# Substitutions in an antibody Fv modelled against a plasmid stabilization system protein

An arginine on a strand of the target lay within reach of both antibody chains, flanked by hydrophobic side chains and by loops carrying further basic residues. The target was a plasmid stabilization system protein from Aeoliella mucimassa, or possibly one domain of it. All structures and binding effects described here were computed, not measured.

Target sequence: MQNALGETLSQIERSPYLGEQYDHPKLHNVRRVLVNRYSNYSLYYQVNESSILVIRAIHNARQIDSALATPP

Starting Fv: VH: EVQLVESGGGLVQPGGSLRLSCAASGFTFSSYAMTWVRQAPGKGLEWVSYINDDSSDIYYADSVKGRFTISRDNSKNTLYLQMNSLRAEDTAVYYCARQYQDGLTLYLDVWGQGTLVTVSS VL: DIQMTQSPSSLSASVGDRVTITCQASQDIFFFLNWYQQKPGKAPKLLIYDADDLHTGVPSRFSGSGSGTDFTFTISSLQPEDIATYYCQQLLSMPYTFGQGTKVEIK

The two are predicted to dock like this:
């Protein structure tokens, strides 16, 4: 895990817009990437004018309410 | 109705062991992370332990690390807390709680009624 | 570990009063803060998540505000059924620590 996080961090430092845009009502310029080799984890980060702020790495949520589930 | 029900609390001597159970119903248990939170008599809430949906991520508060083991059986819709080497300061009501996650949003939205553990000579 | 400090420890107010509780984090937690209500002899109940979003079914007299390290929980018009202890909880990093609680009573 540590090596995979380090690799992922290096990738976003080189290519800040690599991650998928993540729309949040309280945060701007948030992107997320899957952690290398640990696709159940996402790394969330902000891209500002000249900086990247790592918010957190977290396991992806799986819960789906059956009444509202929508296939992609 | 979404429900969590704890059981297994009781009176135990210091150094003893207890196993708490939390039975889940009314939701897809295997899709949710779960948390144990405890409350000593007359005191505030203390976060104890976390387990994600498939048991691949587990965390403990420093006060219980090495003595408590969180686990789950998704086929039985049940969360467990094995408590070993119990101390007087472990005396509390133990709650299980469902942890909801959507992206960066986390909260404990469903709680059980709690089960009392008393560690006393 | 992130420490959460609530103020005050207890308060008494009259029905209809505006009640304010504060919570301070020992480091920046962005908006990752929740508020819970616990009535005597009962389990905690989620009221507010992400600092200022009401959980489903929670009356609009409850509100939250703040970000970073300083957070506020408000009851705009205290009702008899609001007698409880209120807790903040940070959810930035484990252990997901709680504040010590604020007991609210009616005069």
């Amino acid at each position: 895990m540590q090596n995979a996080l380090g690799e992922t961090l290096s990738q976003i430092e080189r290519s800040p817009y690599l991650g998928e845009q993540y729309d949040h009502p309280k945060l701007h310029n948030v992107r997320r990437v899957l952690v290398n080799r640990y696709s159940n984890y996402s790394l969330y980060y902000q891209v500002n004018e000249s900086s990247i702020l790592v918010i957190r790495a977290i396991h992806n949520a799986r819960q789906i309410d059956s009444a509202l589930a929508t296939p992609p | 109705e979404v429900q969590l029900v704890e059981s297994g609390g009781g009176l135990v001597q210091p150094g003893g062991s207890l196993r708490l159970s939390c039975a889940a119903s009314g939701f897809t248990f295997s899709s949710y992370a779960m948390t144990w939170v405890r409350q000593a008599p007359g005191k505030g809430l203390e976060w104890v332990s976390y387990i994600n949906d498939d048991s691949s991520d587990i965390y403990y508060a420093d006060s219980v690390k090495g003595r408590f083991t969180i686990s789950r059986d998704n086929s039985k819709n049940t969360l467990y807390l094995q408590m070993n080497s119990l101390r007087a300061e472990d005396t509390a009501v133990y709650y299980c709680a469902r942890q909801y996650q959507d992206g960066l949003t986390l909260y404990l939205d469903v709680w059980g009624q709690g089960t009392l553990v008393t560690v006393s000579s | 570990d992130i420490q959460m400090t609530q103020s005050p420890s207890s308060l008494s107010a009259s029905v209809g009063d505006r009640v304010t509780i504060t919570c301070q984090a020992s480091q920046d937690i962005f908006f990752f803060l929740n508020w819970y209500q616990q009535k005597p002899g009962k389990a905690p109940k989620l009221l507010i998540y992400d600092a200022d979003d009401l959980h489903t079914g929670v009356p609009s007299r409850f509100s939250g505000s703040g970000s970073g390290t300083d957070f506020t929980f408000t009851i705009s018009s205290l009702q008899p059924e609001d007698i409880a202890t209120y807790y903040c909880q940070q959810l930035l990093s484990m252990p997901y620590t709680f504040g010590q609680g604020t007991k609210v009573e009616i005069k």

Binder residues carry H: for the heavy chain or L: for the light chain, numbered sequentially along each chain. Residues without a prefix belong to the target. Each mutant was built on, and compared with, the baseline, meaning the best design up to that point.

## H:glutamine 101 to tryptophan, L:aspartate 50 to tyrosine and L:aspartate 53 to glutamine

The predicted verdict on the H:Trp101, L:Tyr50, L:Gln53 mutant was greatly impaired binding. In CDR-H3, H:Gln101 had rested against Ile58 and Ala61 and hydrogen-bonded to the His59 backbone, a role that a bulky indole might fill poorly. Both aspartates, in CDR-L2, had engaged Lys26. The mutant could not be placed reliably, so its contacts were unknown.

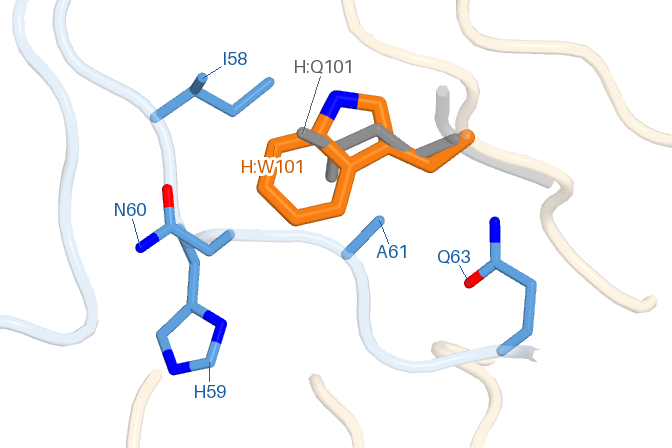
H:glutamine 101 to tryptophan is overlaid on the earlier pose near Ile58, His59 and Ala61, with the old side chain gray, the new one orange and target residues blue. Each close-up shows one of several predicted models, with close polar atoms joined by dashes; the text counts only contacts that most of the models share.

## L:aspartate 53 to glutamine

L:Gln53 alone was expected to weaken binding. The aspartate had formed a salt bridge with Lys26, which a neutral amide cannot reproduce. No dependable model of the complex emerged, but the isolated change suggested that negative charge mattered here.

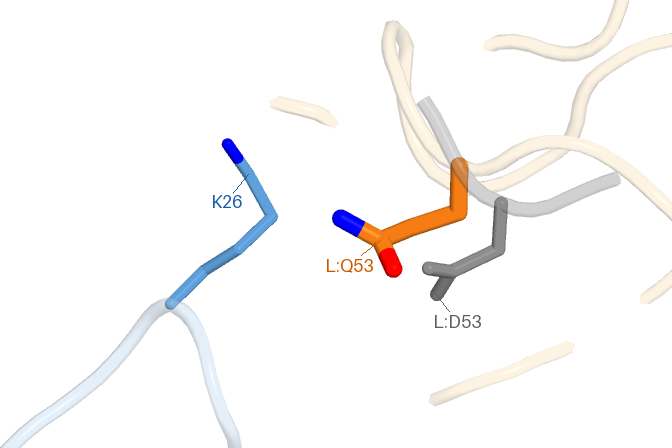
L:aspartate 53 to glutamine is shown with Lys26.

## H:leucine 104 to histidine, L:phenylalanine 31 to threonine and L:tyrosine 96 to histidine

In predicted binding, the H:His104, L:Thr31, L:His96 mutant was a large step backward. H:Leu104 had nestled against Tyr22, Tyr44 and Arg56, L:Phe31 had covered His24, Lys26 and Leu27, and L:Tyr96 had hydrogen-bonded to Arg56. The mutant's position remained unresolved. Its more polar side chains may have suited these surfaces less well.

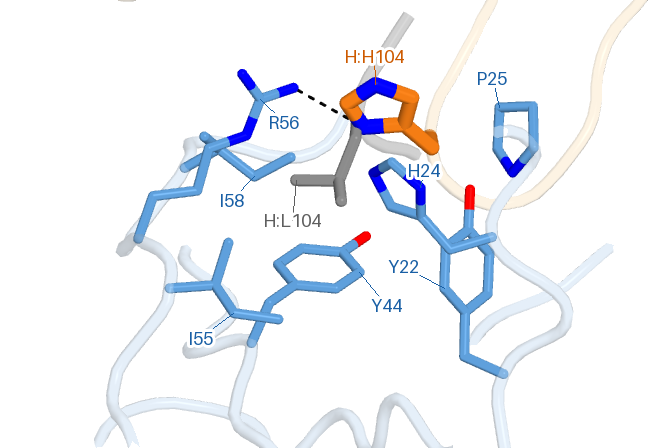
H:leucine 104 to histidine is shown among Tyr22, Tyr44 and Arg56.

## L:phenylalanine 32 to leucine and L:aspartate 50 to glutamine

The L:Leu32, L:Gln50 mutant was predicted to bind the target less well. L:Phe32 in CDR-L1 had lain against Ile55, and L:Asp50 had made a backbone hydrogen bond with Lys26. Without a trustworthy model, a smaller hydrophobic contact could not be distinguished from lost charge near the lysine as the cause.

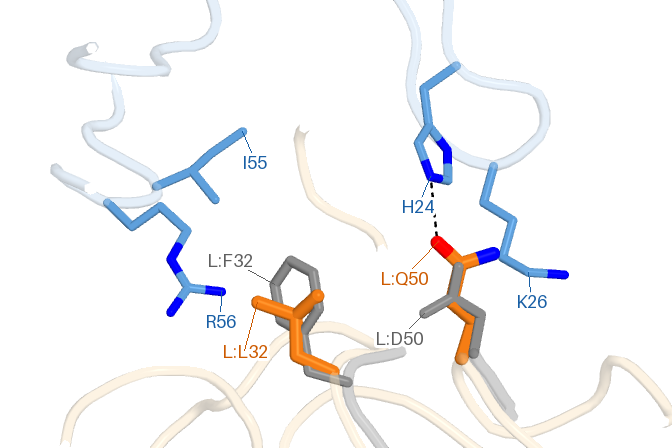
L:aspartate 50 to glutamine and L:phenylalanine 32 to leucine are shown with Lys26 and Ile55.

## H:aspartate 102 to tryptophan

For H:Trp102, the computed verdict was improved binding. The aspartate in CDR-H3 had made no lasting contact, whereas the tryptophan settled against Ile64, and nearby H:Leu104 gained contact with His24. The indole probably buried nonpolar surface that the short, charged side chain had left unused. This mutant became the baseline.

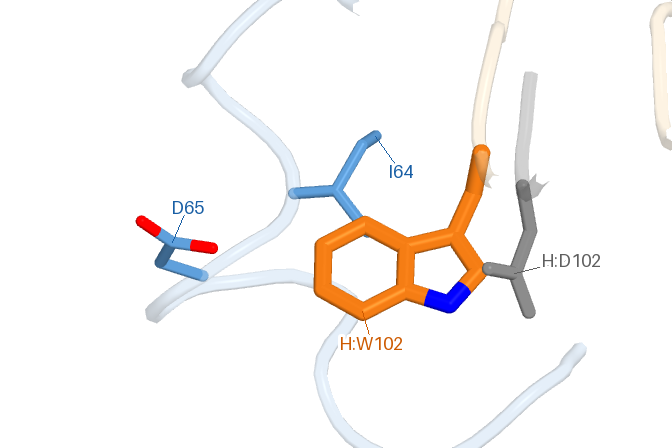
H:aspartate 102 to tryptophan is shown with Ile64 and Asp65.

## H:serine 31 to tyrosine, H:tyrosine 100 to tryptophan and L:phenylalanine 31 to tyrosine

Together, H:Tyr31, H:Trp100 and L:Tyr31 were expected to weaken binding. H:Tyr31 extended the serine's contact with Gln63 to Arg62, L:Tyr31 added a hydrogen bond to His24, and H:Trp102 reached Leu68. However, H:Trp100 gave up the tyrosine's packing against Leu68 and only grazed Gln63. That loss may have outweighed the additions, although no substitution was isolated.

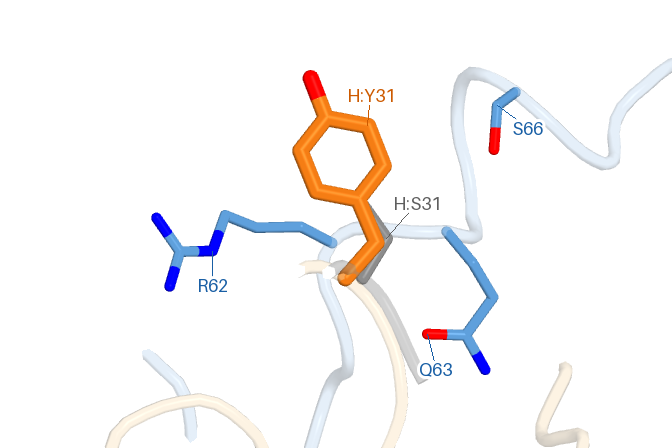
H:serine 31 to tyrosine is shown with Arg62, Gln63 and Ser66.

## H:tyrosine 100 to leucine, L:phenylalanine 31 to methionine and L:phenylalanine 32 to serine

Modelled binding fell below the baseline with H:Leu100, L:Met31 and L:Ser32. The leucine kept Leu68 and added Gln63, and the methionine retained the phenylalanine's partners, but the serine lost contact with Ile55 and Arg56. H:Leu104 shifted from His24 toward Ile55, and L:Asp50 exchanged its bond with Lys26 for one with His24. Removing several aromatic rings at once may have loosened the fit.

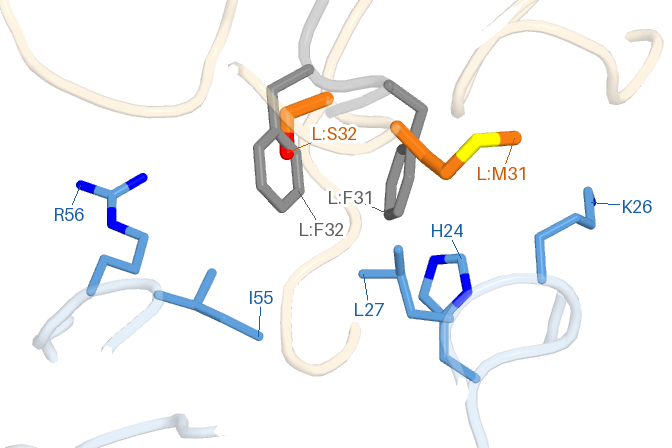
L:phenylalanine 31 to methionine and L:phenylalanine 32 to serine are shown with His24, Lys26, Leu27, Ile55 and Arg56.

## H:tyrosine 32 to tryptophan, L:phenylalanine 32 to isoleucine and L:histidine 55 to tyrosine

The H:Trp32, L:Ile32, L:Tyr55 mutant was predicted to bind the target better. In CDR-H1, H:Trp32 kept the tyrosine's contact with Gln63 and traded Leu68 for Ser66, while H:Thr28 newly met Ile64 and hydrogen-bonded to Asp65. L:Ile32 touched Ile55 and Arg56 more lightly than the phenylalanine had, and L:Tyr55 just reached Ala67, where the histidine had lacked a steady partner. Closer seating of CDR-H1 was a plausible explanation, but credit could not be divided. All three substitutions entered the baseline.

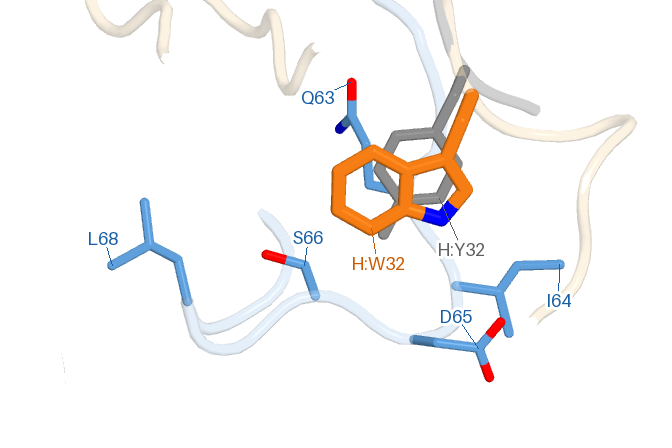
H:tyrosine 32 to tryptophan is shown beside Gln63, Ser66 and Leu68.

## H:tyrosine 59 to aspartate and L:leucine 91 to valine

The predicted verdict on H:Asp59 with L:Val91 was improved binding. Neither tyrosine nor aspartate at H:59 held a target contact, and L:Val91 preserved the leucine's backbone hydrogen bond to Arg56, so direct contacts did not explain the gain. Elsewhere, H:Asn52 met His59 and H:Trp102 met Tyr22 and Thr70, while H:Leu106 left Arg56 and Ile58, suggesting an indirect repacking. Both substitutions were carried forward.

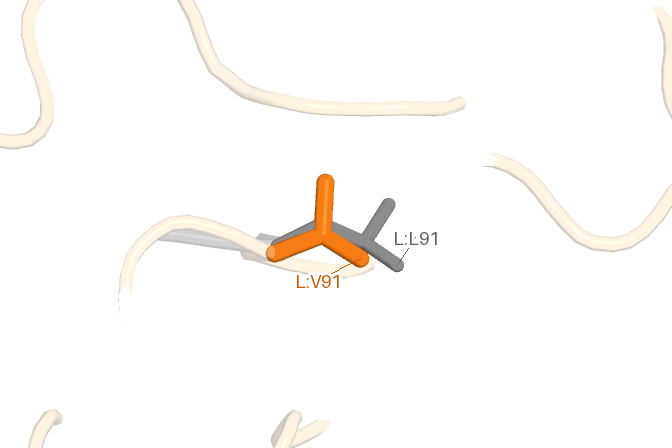
L:leucine 91 to valine is shown, with no target residue close enough to be drawn.

## H:tyrosine 107 to histidine and L:aspartate 50 to leucine

H:His107 with L:Leu50 was expected to weaken binding. The smaller histidine only brushed Leu68, against which the tyrosine had packed. L:Leu50 kept the backbone bond to Lys26 but removed a charge beside it. H:Leu104 gained a backbone bond to Arg56, while H:Trp32 lost its bond to the Ile64 backbone. Either substitution could have been responsible.

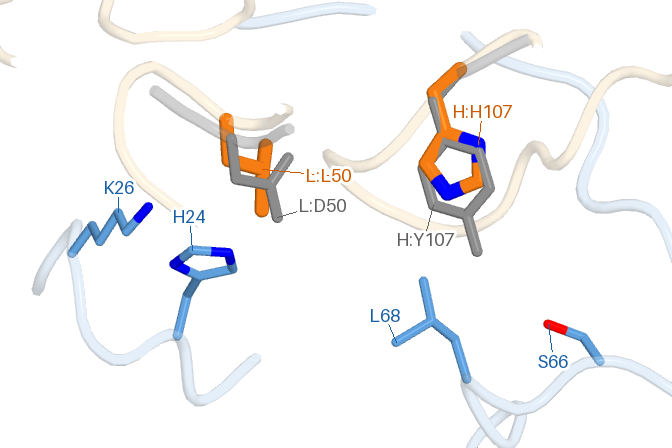
L:aspartate 50 to leucine and H:tyrosine 107 to histidine are shown with Lys26 and Leu68.

## H:aspartate 57 to leucine, L:phenylalanine 31 to glutamate and L:threonine 56 to histidine

In predicted binding, the H:Leu57, L:Glu31, L:His56 mutant was a step backward. In CDR-H2, H:Leu57 lost the aspartate's hydrogen bond to Tyr41 but lay against Tyr41 and His59, and H:Asn52 lost contact with His59. L:Glu31 hydrogen-bonded to His24 yet no longer covered Leu27. L:His56, like the threonine, scarcely reached Ala67. The new contacts apparently did not compensate for those surrendered.

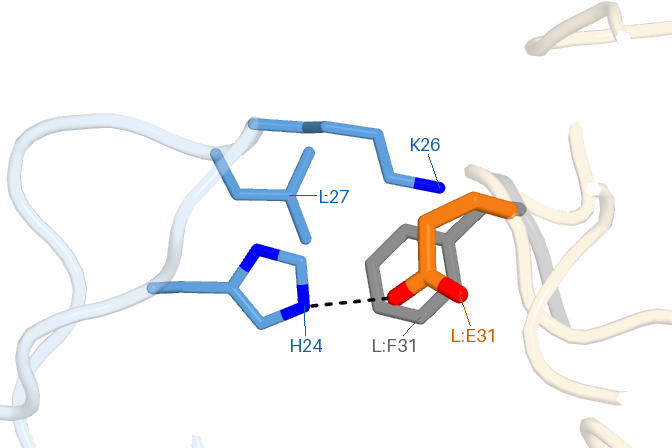
L:phenylalanine 31 to glutamate is shown with His24, Lys26 and Leu27.

## L:leucine 92 to methionine

The L:Met92 mutant was predicted to bind less well. This CDR-L3 position kept its backbone hydrogen bond to Arg56 but no longer packed against Ile55, and H:Trp32 lost its bond to the Ile64 backbone. Branched leucine probably matched Ile55 better than the flexible, unbranched methionine did.

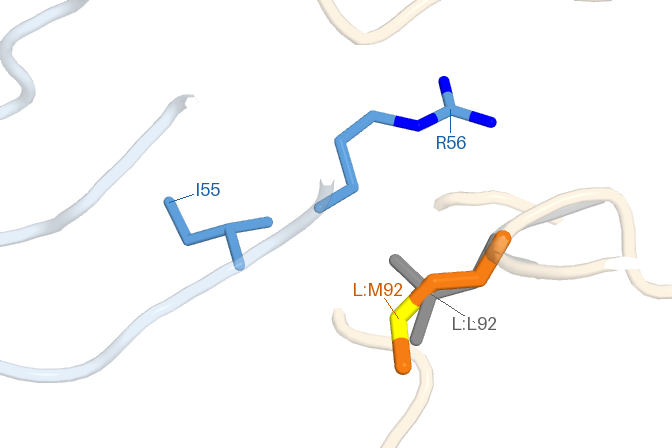
L:leucine 92 to methionine is shown with Ile55 and Arg56.

## H:glycine 103 to phenylalanine, L:phenylalanine 31 to leucine and L:leucine 92 to phenylalanine

For H:Phe103, L:Leu31 and L:Phe92 combined, the computed verdict was severely impaired binding. H:Gly103 had approached closely enough for its backbone to hydrogen-bond with Arg56 and Asn60, possibly leaving no room for a ring. The other substitutions altered residues that had covered Leu27 and Ile55. No credible arrangement of the complex was obtained to separate these effects.

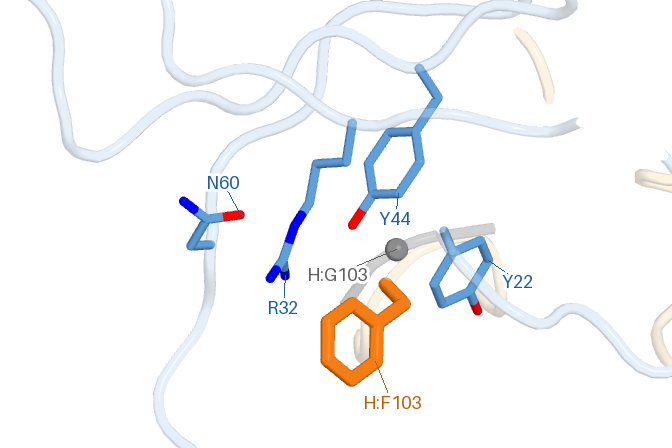
H:glycine 103 to phenylalanine is shown with Tyr22, Arg32, Tyr44 and Asn60.

## H:tyrosine 100 to glutamine, H:glycine 103 to leucine and H:leucine 104 to glycine

H:Gln100, H:Leu103 and H:Gly104 were together expected to weaken binding greatly. They removed the ring lying along Gln63, Ser66 and Leu68, added bulk at the close-fitting glycine, and deleted the side chain held among Tyr22, His24, Tyr44 and Arg56. The mutant's placement was too uncertain to interpret, but CDR-H3 had probably lost its complementary shape.

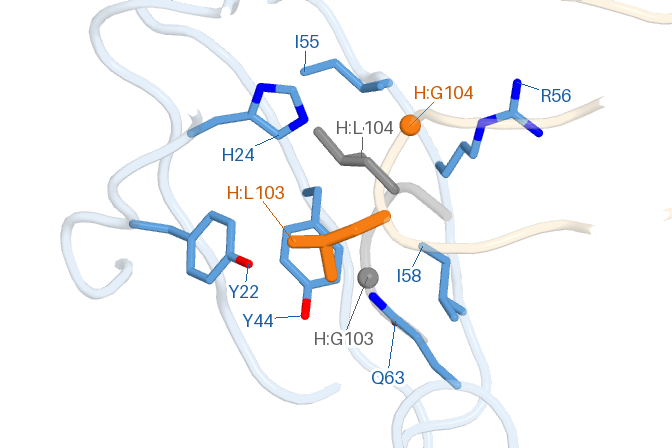
H:glycine 103 to leucine and H:leucine 104 to glycine are shown with Tyr22, His24, Tyr44 and Arg56.

## L:phenylalanine 30 to leucine

In modelled binding, L:Leu30 fell short of the baseline. The phenylalanine in CDR-L1 had spanned Leu27, Leu53 and Ile55, whereas leucine reached only Ile55. Since both residues are hydrophobic, the patch appeared to need the breadth of the ring.

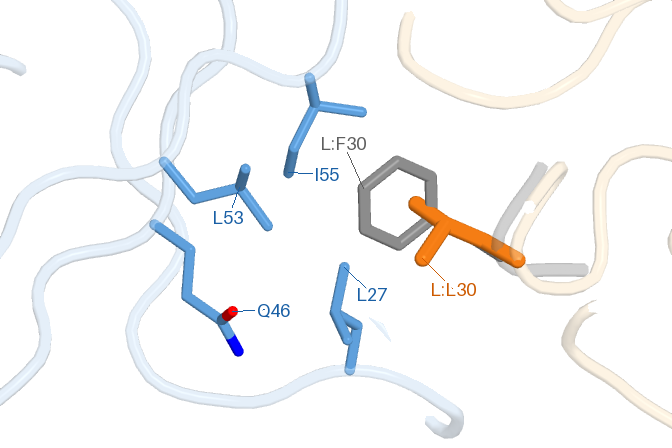
L:phenylalanine 30 to leucine is shown with Leu27, Leu53 and Ile55.

## H:tyrosine 100 to leucine

On its own, H:Leu100 was predicted to bind the target less well. It retained Gln63 and Leu68 but lost Ser66. H:Trp32 also lost its bond to the Ile64 backbone, and H:Trp102 came away from Tyr22 and Pro71. The tyrosine may therefore have helped position its neighbours. Tryptophan had fitted differently here, suggesting that the particular shape mattered beyond aromatic character.

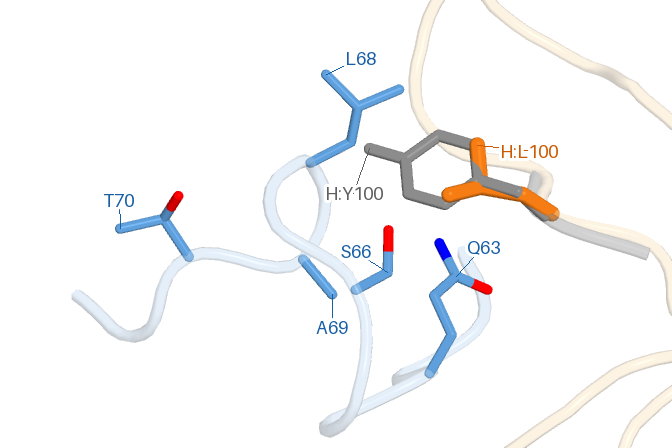
H:tyrosine 100 to leucine is shown with Gln63, Ser66 and Leu68.

## H:leucine 104 to tyrosine and L:phenylalanine 31 to tyrosine

The predicted verdict on H:Tyr104 with L:Tyr31 was greatly impaired binding. H:Tyr104 kept Tyr22, His24 and Tyr44, reached Leu27, Val30 and Ile55, and met Arg56 through a backbone hydrogen bond in place of packing. L:Tyr31 again added a bond to His24, but H:Trp102 lost Tyr22 and Thr70. The contacts did not readily explain so large a loss, although the bigger ring at H:104 may have displaced the loop.

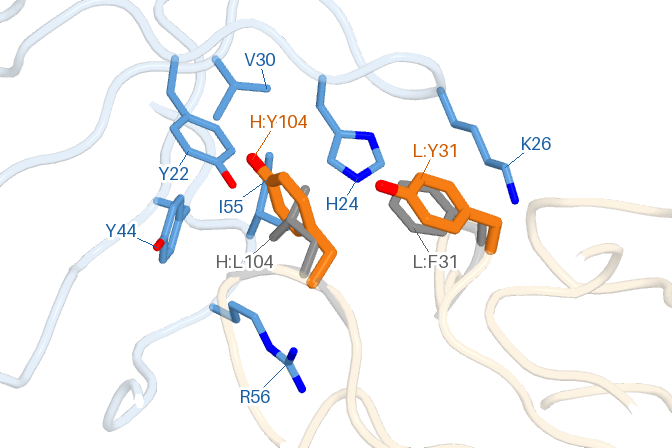
H:leucine 104 to tyrosine and L:phenylalanine 31 to tyrosine are shown with Tyr22, His24, Lys26, Val30 and Tyr44.

## The resulting design

The best design combined H:Trp32, H:Asp59, H:Trp102, L:Ile32, L:Tyr55 and L:Val91. It was predicted to bind far better than the starting Fv, with moderate confidence in the modelled interface.

Final Fv: VH: EVQLVESGGGLVQPGGSLRLSCAASGFTFSSWAMTWVRQAPGKGLEWVSYINDDSSDIDYADSVKGRFTISRDNSKNTLYLQMNSLRAEDTAVYYCARQYQWGLTLYLDVWGQGTLVTVSS VL: DIQMTQSPSSLSASVGDRVTITCQASQDIFFILNWYQQKPGKAPKLLIYDADDLYTGVPSRFSGSGSGTDFTFTISSLQPEDIATYYCQQVLSMPYTFGQGTKVEIK

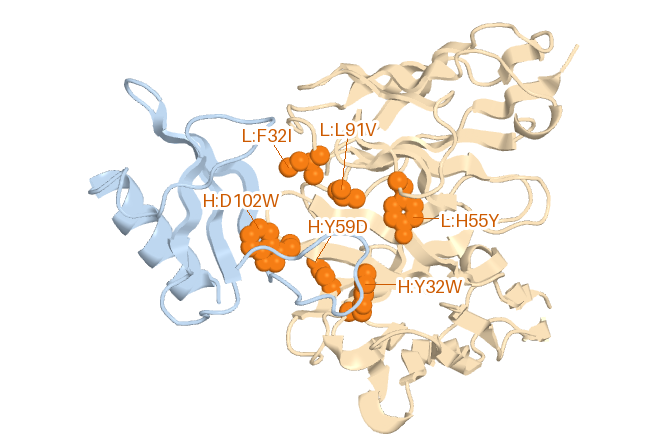
The final complex is shown with the target pale blue, the binder pale orange and the side chains that differ from the start as orange spheres.

## What the target wanted from a binder

The predictions favored a closely fitted CDR-H3. Tryptophan at H:102 was the only gain traced to a single substitution, and it finally lay against Tyr22, Asn60, Thr70 and Pro71. Tyrosine at H:100 was preferred to leucine along Gln63, Ser66 and Leu68. Evidence from combined mutants also supported glutamine at H:101 for backbone bonding, glycine at H:103 for a close approach, leucine at H:104 between Tyr22 and Tyr44, and tyrosine at H:107 against Leu68. Nearby, H:Thr28, H:Ser31 and H:Trp32 held the loop from Gln63 to Ser66, and H:Asp57 hydrogen-bonded to Tyr41.

On the light chain, the predictions favored acidic residues facing Lys26, most clearly L:Asp53, accompanied by L:Asp50 and L:Asp52. The patch of Leu27, Leu53 and Ile55 suited phenylalanine at L:30 and leucine at L:92, while the backbones of L:91 and L:92 bonded to Arg56. Every mutant replacing L:Phe31 fared worse, though each carried other substitutions.

The predictions argued against neutralizing the charge near Lys26, shrinking the ring at L:30, adding a side chain at H:103, or departing from leucine's size and nonpolar character at H:104. Additional contacts alone did not signal better predicted binding, particularly when established ones were lost.